The starting design is a 64-residue minibinder that lies against an NADPH-dependent FMN reductase-like domain-containing protein from Clostridium.

Target sequence: MKVLGIMGSPRLNGNSSTLLKKVLEGAKDNGAVTNSISVSNLDIKGCINCDACKRLGKCVIKDDMQNIYDMINDADIVVFSSPNYMGGIQGKLKCVMDRLYAYMKEGLDKSFDKEKKVALIVTQNAPEETSSCYEAFNHLRYVLNVTFEGNSEVPCKFLLGGGLVTRDSAGSNKELMNKAYSMGKELVQGV

Starting binder sequence: MTKEEAARYYLGPDVENMKVELIPRVDAENEKNIIRVFLRLEHDGLTYIYAARYDLKTKEVILD

Folding the sequences together gives this model.
């Protein structure tokens, strides 16, 4: 069982990366091989809507996203993490998300021969109850779930860490860290 | 900086027992002596990959 973490943050000790690390620890402790990559400093262009991928089965843009495709193709489980930047995911990670269009098939046809599990982690300074963050990310969660798991009727697994006002707040939040660990365990165990 | 110093930038200054590897990124458009690499870090059974550059002449890592 191979788990890939894709970090929008360049820092391992930031809140979203700290939660991702804990998810990966939960997965590893339950028999997974884990890998992770930060995309914030990669050369990844946005999708240019050329549709070459629909004819060729792969994106033709020759940048670091090609390495991300290879890593995704090799993984059984993909976990994205990002801070909440202005009501959305981090900008370079948004370029990655847009380039996942190369996996989308006509109608609801499956993107992969074997479905992959997917999860999304978002962290923010504002408390969860003072933000409509679930609505802001809800559409993305449905797109990710149909892309990876082939099911358009449910959103992907989601962990929201709110009220994280300093860079190390997540590590001090025992409940949030336990949720992240359990997410990693459950992803590997099939729940 | 050395690849170990680069690793400690990401993992923390007091981290021990880490594996550090430089993996060339497949890109033909590099400066004469500077190539793009993945900095691959392994610590406590987890692997982390970051973008970096490597100066072939000085044998130093350049963080972006």
């Amino acid at each position: 069982m191979k788990v890939l973490g894709i970090m929008g943050s360049p820092r391992l000790n930031g809140n979203s990366s700290t939660l991702l690390k804990k998810v990966l620890e939960g997965a590893k402790d339950n028999g997974a091989v884990t890998n992770s990559i930060s995309v914030s400093n990669l050369d990844i262009k946005g999708c240019i809507n050329c549709d070459a991928c629909k004819r060729l089965g792969k994106c033709v843009i020759k940048d670091d996203m090609q390495n991300i495709y290879d890593m995704i193709n090799d993984a059984d489980i993909v976990v994205f993490s990002s801070p909440n930047y202005m009501g959305g995911i981090q900008g370079k990670l948004k370029c990655v998300m847009d380039r996942l269009y190369a996996y989308m098939k006509e109608g609801l046809d499956k993107s992969f021969d074997k479905e992959k599990k997917v999860a999304l982690i978002v962290t923010q300074n504002a408390p969860e109850e003072t933000s409509s963050c679930y609505e802001a990310f809800n559409h993305l969660r449905y797109v990710l779930n149909v892309t990876f798991e082939g099911n358009s009727e449910v959103p992907c697994k989601f962990l929201l860490g709110g009220g994280l006002v300093t860079r190390d707040s997540a590590g001090s939040n025992k409940e949030l860290m336990n949720k992240a660990y359990s997410m990693g365990k459950e992803l590997v165990q099939g729940v | 900086m050395t690849k170990e110093e680069a690793a400690r930038y990401y993992l923390g200054p007091d981290v021990e027992n880490m594996k550090v590897e430089l993996i060339p990124r497949v890109d033909a458009e590099n400066e004469k002596n500077i190539i793009r690499v993945f900095l691959r870090l392994e610590h406590d059974g987890l692997t982390y990959i970051y973008a970096a550059r490597y100066d072939l002449k000085t044998k130093e890592v350049i963080l972006d």

The binder's third strand pairs with a target strand, its Thr47 and Ile49 making backbone hydrogen bonds along target Ser36 and Ser38. Binder Leu46 rests on the target helix that bears Lys21, Leu24, Glu25 and Lys28. From the second strand, binder Phe38 meets target Ile37 and Asn67, while binder Arg25, in a loop, forms a salt bridge with target Asp64.

Every structure and effect described here comes from computational prediction, not measurement. Each step makes one or more substitutions in the template, meaning the best design so far, and is judged against it.

Problem 1. What does p.Val26Lys, in a binder loop, do to predicted binding?

Solution. It is predicted to boost binding. Val26 has no steady partner, whereas Lys26 lies against target Gln66 and forms a salt bridge with target Asp70. Binder Phe38 also picks up target Leu42. The gain probably comes from a long, positive side chain reaching an acid that valine cannot use. Lys26 joins the template.

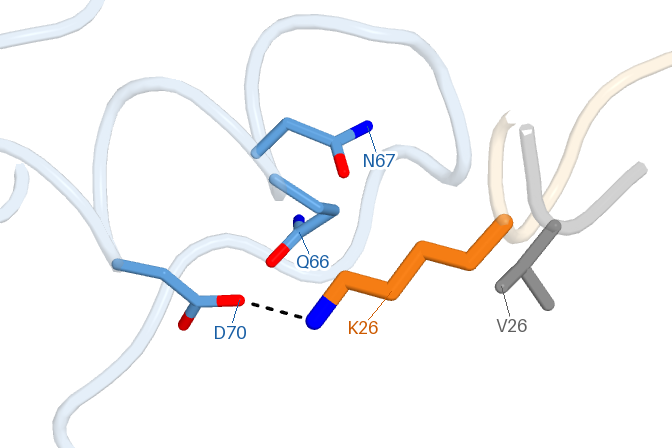
Binder p.Val26Lys, with the old side chain in gray, the new one in orange, and target Gln66, Asn67 and Asp70 in blue. Here and below, any dashes link polar atoms that lie close in one sampled model; some don't hold up in repeat predictions, and the text doesn't count them.

Problem 2. How does the binder fare with p.Lys26Arg in that loop and p.Tyr48Arg in the third strand?

Solution. The pair is predicted to be severely damaging. Arg26 keeps the bridge to target Asp70 and adds a hydrogen bond to the backbone of target Gln66, and binder Tyr9 gains contact with target Leu12. However, where Tyr48 only grazes target Lys21 and Ser36, Arg48 presses a positive charge against that lysine. Repulsion is a plausible cause, though this step cannot divide the blame. The template is unchanged.

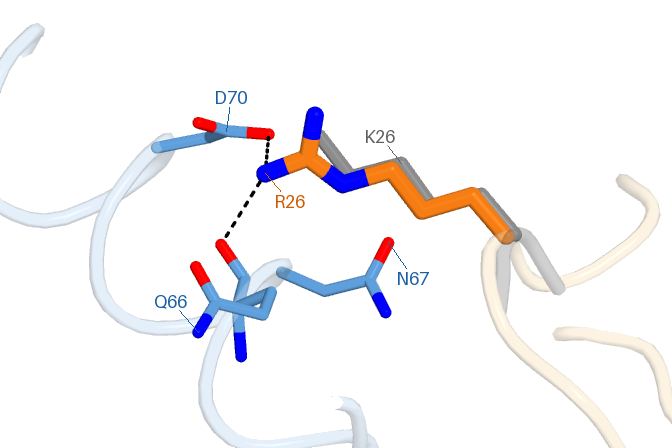
Binder p.Lys26Arg with target Gln66, Asn67 and Asp70.

Problem 3. What follows from p.Arg36Trp in the binder's second strand?

Solution. Binding is predicted to diminish sharply. In the template, Arg36 forms a salt bridge with target Asp43, but tryptophan finds no lasting contact. Binder Asp64 also loses touch with target Asn41. Aromatic bulk appears to be a poor replacement for the charge pair, and Arg36 stays.

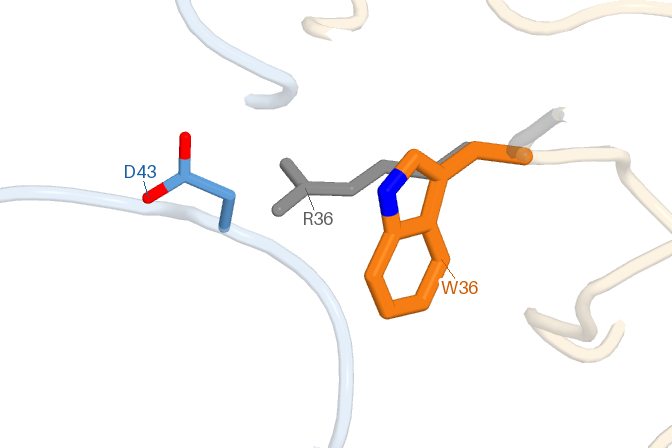
Binder p.Arg36Trp with target Asp43.

Problem 4. What is the effect of p.Tyr10Met in the binder's first helix together with p.Ile49Met in its third strand?

Solution. The pair is predicted to be tolerated, with essentially no change. Met10, like tyrosine, only brushes target Pro10 and Leu12. Met49 keeps the backbone bonds to target Ser36 and Ser38 and the contact with Ile37, although binder Asp64 leaves target Asn41. Methionine seems to do much the same hydrophobic job as isoleucine. Neither substitution is carried forward.

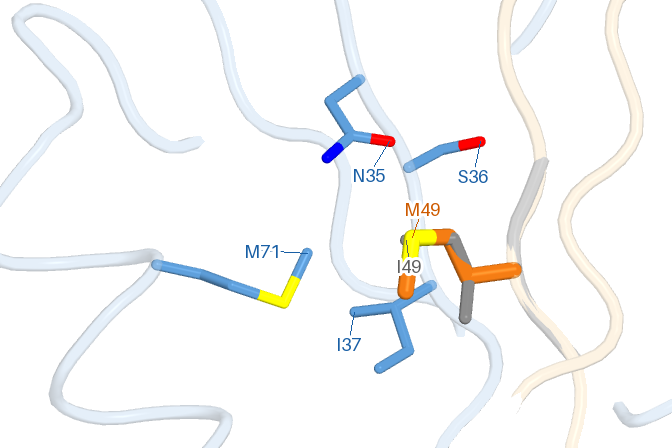
Binder p.Ile49Met with target Asn35, Ser36, Ile37 and Met71.

Problem 5. What happens when the binder takes p.Arg25Lys in a loop and p.Leu46Ile in the third strand?

Solution. This step is predicted to diminish binding. Lys25 preserves the salt bridge with target Asp64 but lacks arginine's contact with target Leu42. Leu46 touches target Lys21, Leu24, Lys28 and Thr34; Ile46 gives up Lys21 and Thr34 and picks up Glu25. Since charge and hydrophobicity are conserved, shape probably matters at one or both positions. The template stands.

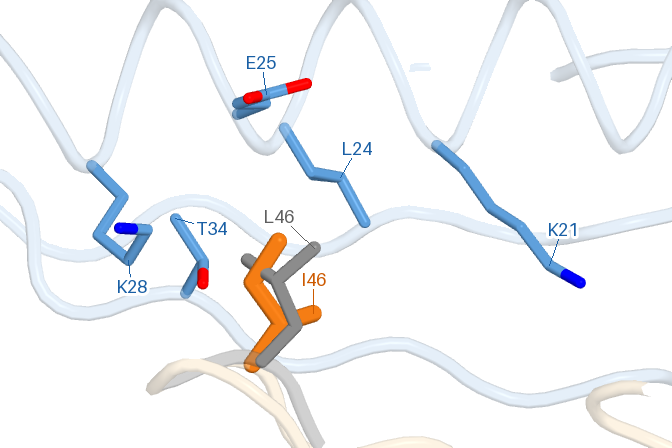
Binder p.Leu46Ile with target Lys21, Leu24, Glu25, Lys28 and Thr34.

Problem 6. What does binder p.Tyr48Arg do on its own?

Solution. It is predicted to be damaging and is not kept. Tyrosine's light touch on target Lys21 and Ser36 again gives way to an arginine crowding that lysine, which supports the idea of charge repulsion. The loss is smaller than in step 2, suggesting that Arg26 adds a cost in that pairing despite its extra hydrogen bond.

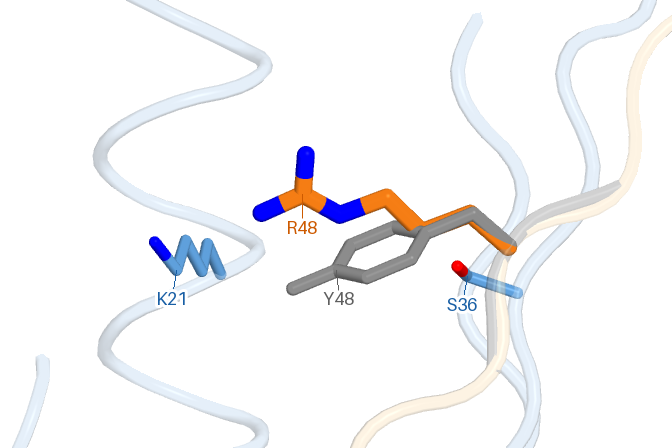
Binder p.Tyr48Arg with target Lys21 and Ser36.

Problem 7. How do p.Arg36His and p.Tyr48His, on the binder's second and third strands, compare with the template?

Solution. Together they are predicted to diminish binding. His48 engages more than tyrosine does, touching target Leu12 and hydrogen-bonding to target Ser36. His36, shorter than arginine and mostly uncharged, loses the bridge to target Asp43. That loss may outweigh the new contacts, in keeping with step 3, but neither histidine is tested alone. Both are set aside.

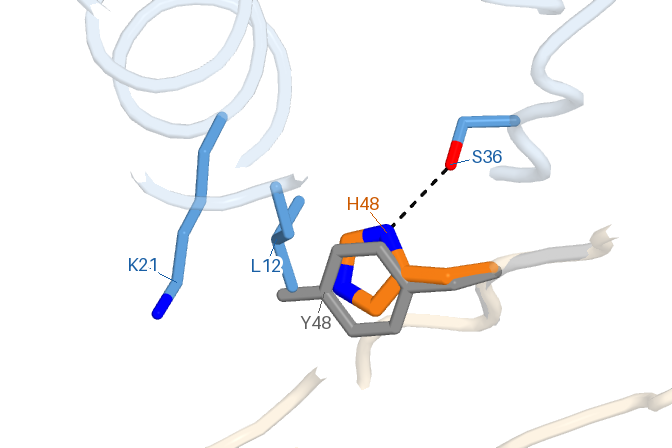
Binder p.Tyr48His with target Leu12, Lys21 and Ser36.

Problem 8. What comes of p.Gly12Lys, in the loop after the binder's first helix?

Solution. The substitution is predicted to be highly damaging. Gly12 makes only glancing contact with target Leu12, and Lys12 has no steady partner, so the contacts do not explain so large a loss. Glycine may allow a backbone turn or a close approach that lysine hinders. The template keeps Gly12.

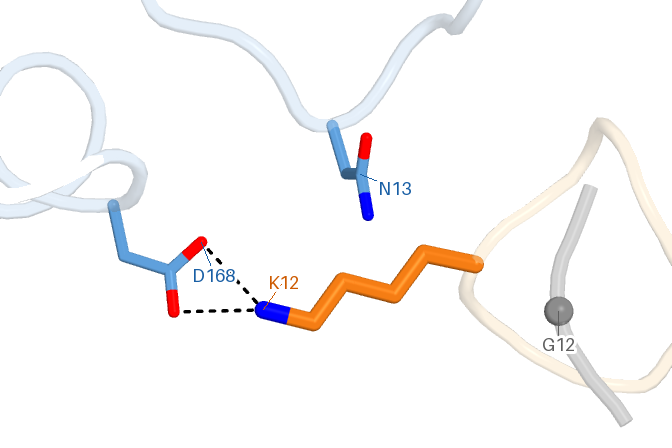
Binder p.Gly12Lys with target Asn13 and Asp168.

Problem 9. How does the binder respond to the loop substitution p.Arg25Trp?

Solution. Its binding is predicted to diminish greatly. Trp25 still lies against target Leu42 and Asp64, and it adds contact and a hydrogen bond with target Asn67, but it cannot form arginine's salt bridge. Although binder Arg36 now pairs with target Asp64, binder Phe38 loses target Leu42 and binder Ala51 loses target Asn41. The large ring seems to unsettle its neighbours as well as removing a charge. Arg25 remains.

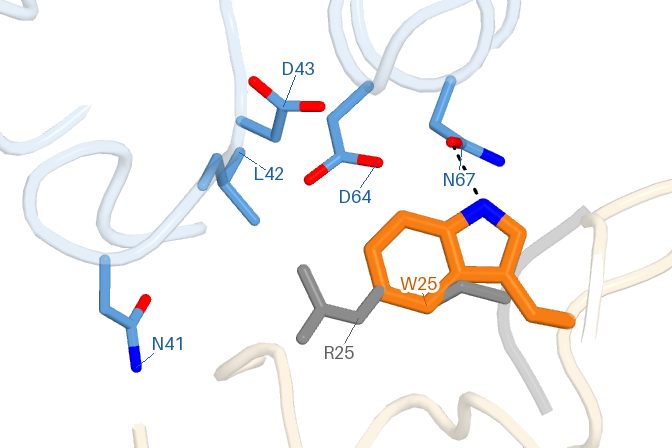
Binder p.Arg25Trp with target Asn41, Leu42, Asp43, Asp64 and Asn67.

Problem 10. What results from p.Arg36Val and p.Phe38Val, both in the binder's second strand?

Solution. The combination is predicted to be very damaging. In the template, Arg36 pairs with target Asp43 and Phe38 covers target Ile37, Leu42 and Asn67. The variant cannot be placed reliably on the target, so its contacts are unknown. Small valines presumably supply neither the charge nor the broad surface, though their separate costs are unclear. Neither is kept.

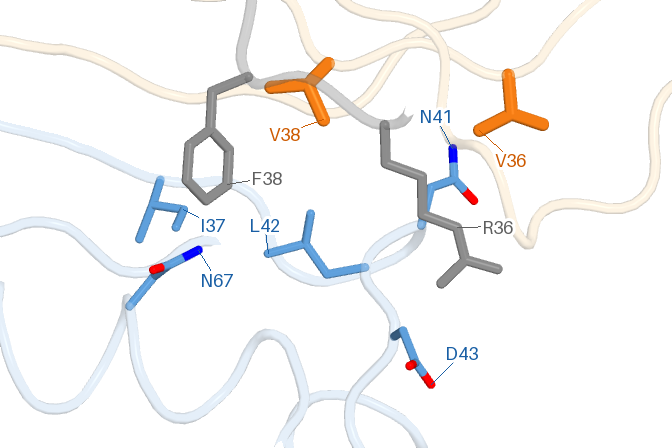
Binder p.Phe38Val and p.Arg36Val with target Ile37, Asn41, Leu42, Asp43 and Asn67.

Problem 11. What does p.Tyr10His do in the binder's first helix?

Solution. It is predicted to diminish binding. Tyr10 only skims target Pro10 and Leu12, while His10 hydrogen-bonds to the backbone of the proline and makes a main-chain bond with the leucine. Binder Arg36 also gains a bridge to target Asp64. These added contacts leave the loss unexplained, a reminder that more bonds need not mean a better design. Tyr10 is retained.

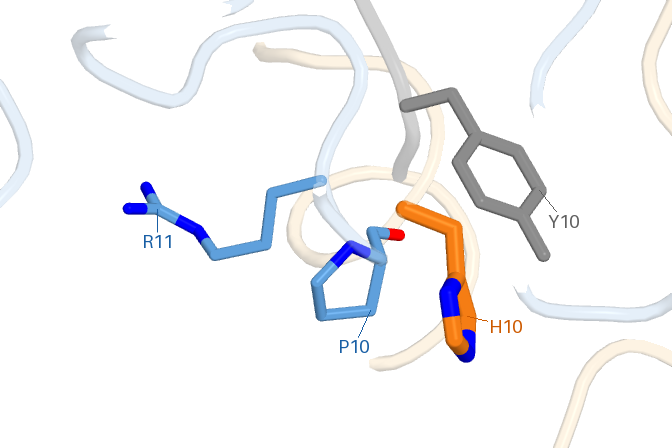
Binder p.Tyr10His with target Pro10 and Arg11, the old binder laid onto the new pose.

Problem 12. What about p.Tyr10Trp at the same binder position?

Solution. Tryptophan is predicted to be damaging here. Its contact with target Pro10 and Leu12 is as faint as tyrosine's, and binder Asp27 gains contact with target Gln66. Nothing in this accounts for the decline; perhaps the larger ring fits the binder itself less well. The template does not change.

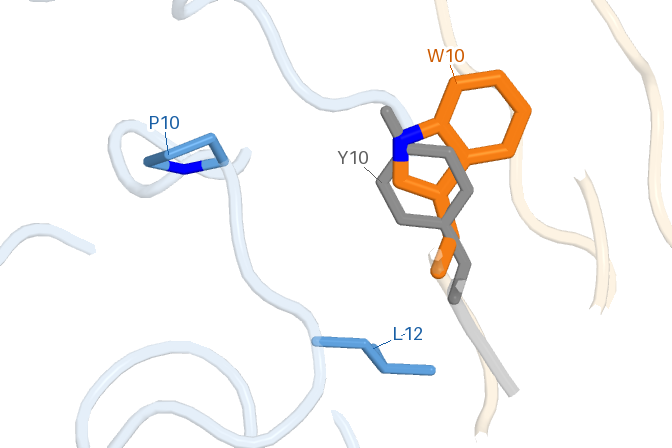
Binder p.Tyr10Trp with target Pro10 and Leu12.

Problem 13. How does p.Ile49Trp, in the binder's third strand, affect the design?

Solution. It is predicted to be advantageous. Trp49 keeps isoleucine's backbone bonds to target Ser36 and Ser38. Its ring spreads beyond target Ile37 to Asn35, Ser36 and Met71, and the residue hydrogen-bonds to Asn35. Binder Thr47 loses a hydrogen bond to target Ser36, but the wider coverage, which methionine does not provide in step 4, apparently more than compensates. Trp49 enters the template.

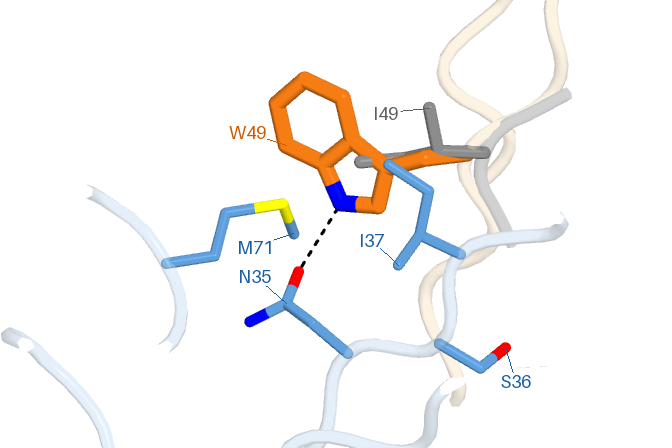
Binder p.Ile49Trp with target Asn35, Ser36, Ile37 and Met71.

Problem 14. What is the outcome of p.Leu46Arg in the same binder strand?

Solution. This substitution is predicted to diminish binding steeply. Leu46 nestles among target Lys21, Leu24 and Lys28, whereas Arg46 holds only Lys28. Binder Thr47 gains a backbone bond with target Thr34, but binder Trp49 no longer rests against target Asn35. The target's leucine and lysine stems probably form a greasy patch with a positive rim, ill suited to arginine. Leu46 stays.

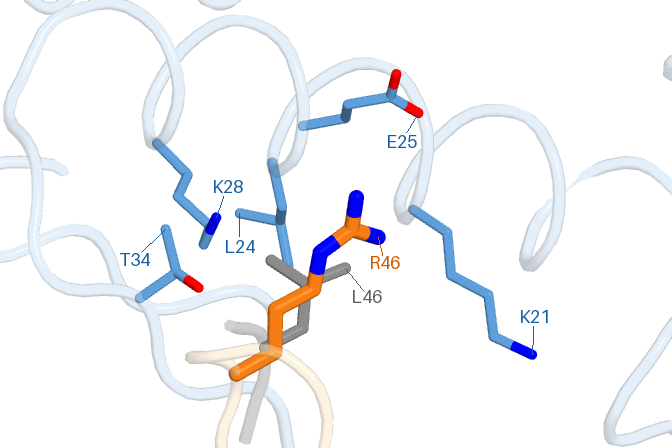
Binder p.Leu46Arg with target Lys21, Leu24, Glu25, Lys28 and Thr34.

Problem 15. What happens with p.Asp27Gly in a binder loop plus p.Leu41Ile in the second strand?

Solution. The pair is predicted to boost binding. Asp27 leans on target Lys62, while Gly27 only brushes target Lys62 and Asp63, and neighbouring binder Ala28 gains a backbone hydrogen bond with that lysine. Binder Arg36 adds a bridge to target Asp64, and binder Leu46 reaches target Glu25. Binder position 41 has no steady target contact before or after. Glycine may let the loop settle closer, but isoleucine could act within the fold, so neither can be credited alone. Both join the template.

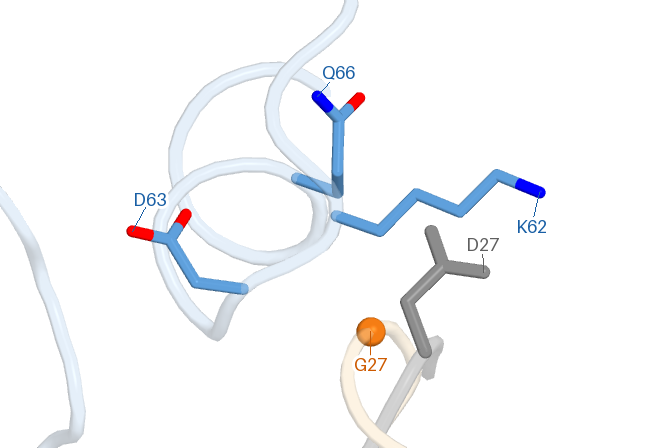
Binder p.Asp27Gly with target Lys62, Asp63 and Gln66.

Problem 16. What does p.Tyr50Leu do in the binder's third strand?

Solution. It is predicted to be tolerated, leaving binding about level. Tyr50 contacts target Met7 and Ser38, and Leu50 meets target Leu12 instead. Binder Thr47 regains a hydrogen bond to target Ser36, while binder Leu46 loses target Glu25. The exchanges seem to cancel, and the template keeps Tyr50.

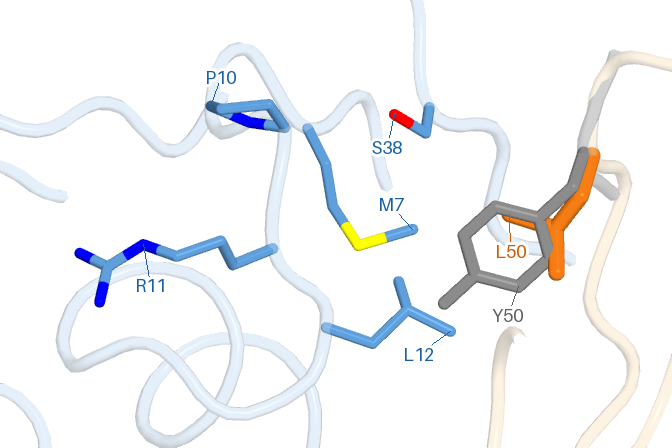
Binder p.Tyr50Leu with target Met7, Pro10, Arg11, Leu12 and Ser38.

The best design in the series is the template from step 15. It carries p.Val26Lys, p.Asp27Gly, p.Leu41Ile and p.Ile49Trp, and is predicted to bind far better than the start, with a confidently modelled interface.

Final binder sequence: MTKEEAARYYLGPDVENMKVELIPRKGAENEKNIIRVFLRIEHDGLTYWYAARYDLKTKEVILD

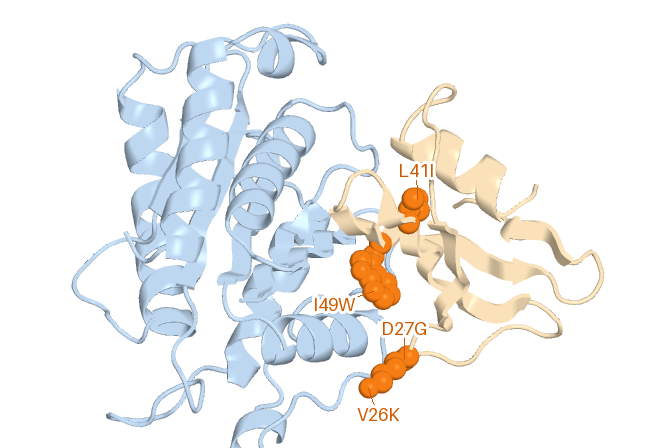
The whole final complex, with the target in pale blue, the binder in pale orange, and side chains that differ from the start as orange spheres.

Against this target, the predictions favor a binder strand whose positions 47 and 49 pair with the backbone at target Ser36 and Ser38, supported by well-fitted hydrophobic side chains. These are a broad tryptophan at binder position 49 reaching target Asn35 and Met71, a leucine at 46 on the helix around target Leu24, and probably an aromatic ring at 38 over target Ile37, Leu42 and Asn67.

They also favor long, positive side chains facing the target's acids: binder Arg25 and Arg36 toward target Asp64 and Asp43, and binder Lys26 toward target Asp70. On the binder, Gly27 and Ile41 are favored as a pair, Gly12 is best retained, and position 50 accepts tyrosine or leucine. The predictions disfavor arginine at binder positions 46 and 48, near the target's lysines, as well as tryptophan in place of the arginines at 25 or 36, and histidine or tryptophan at 10.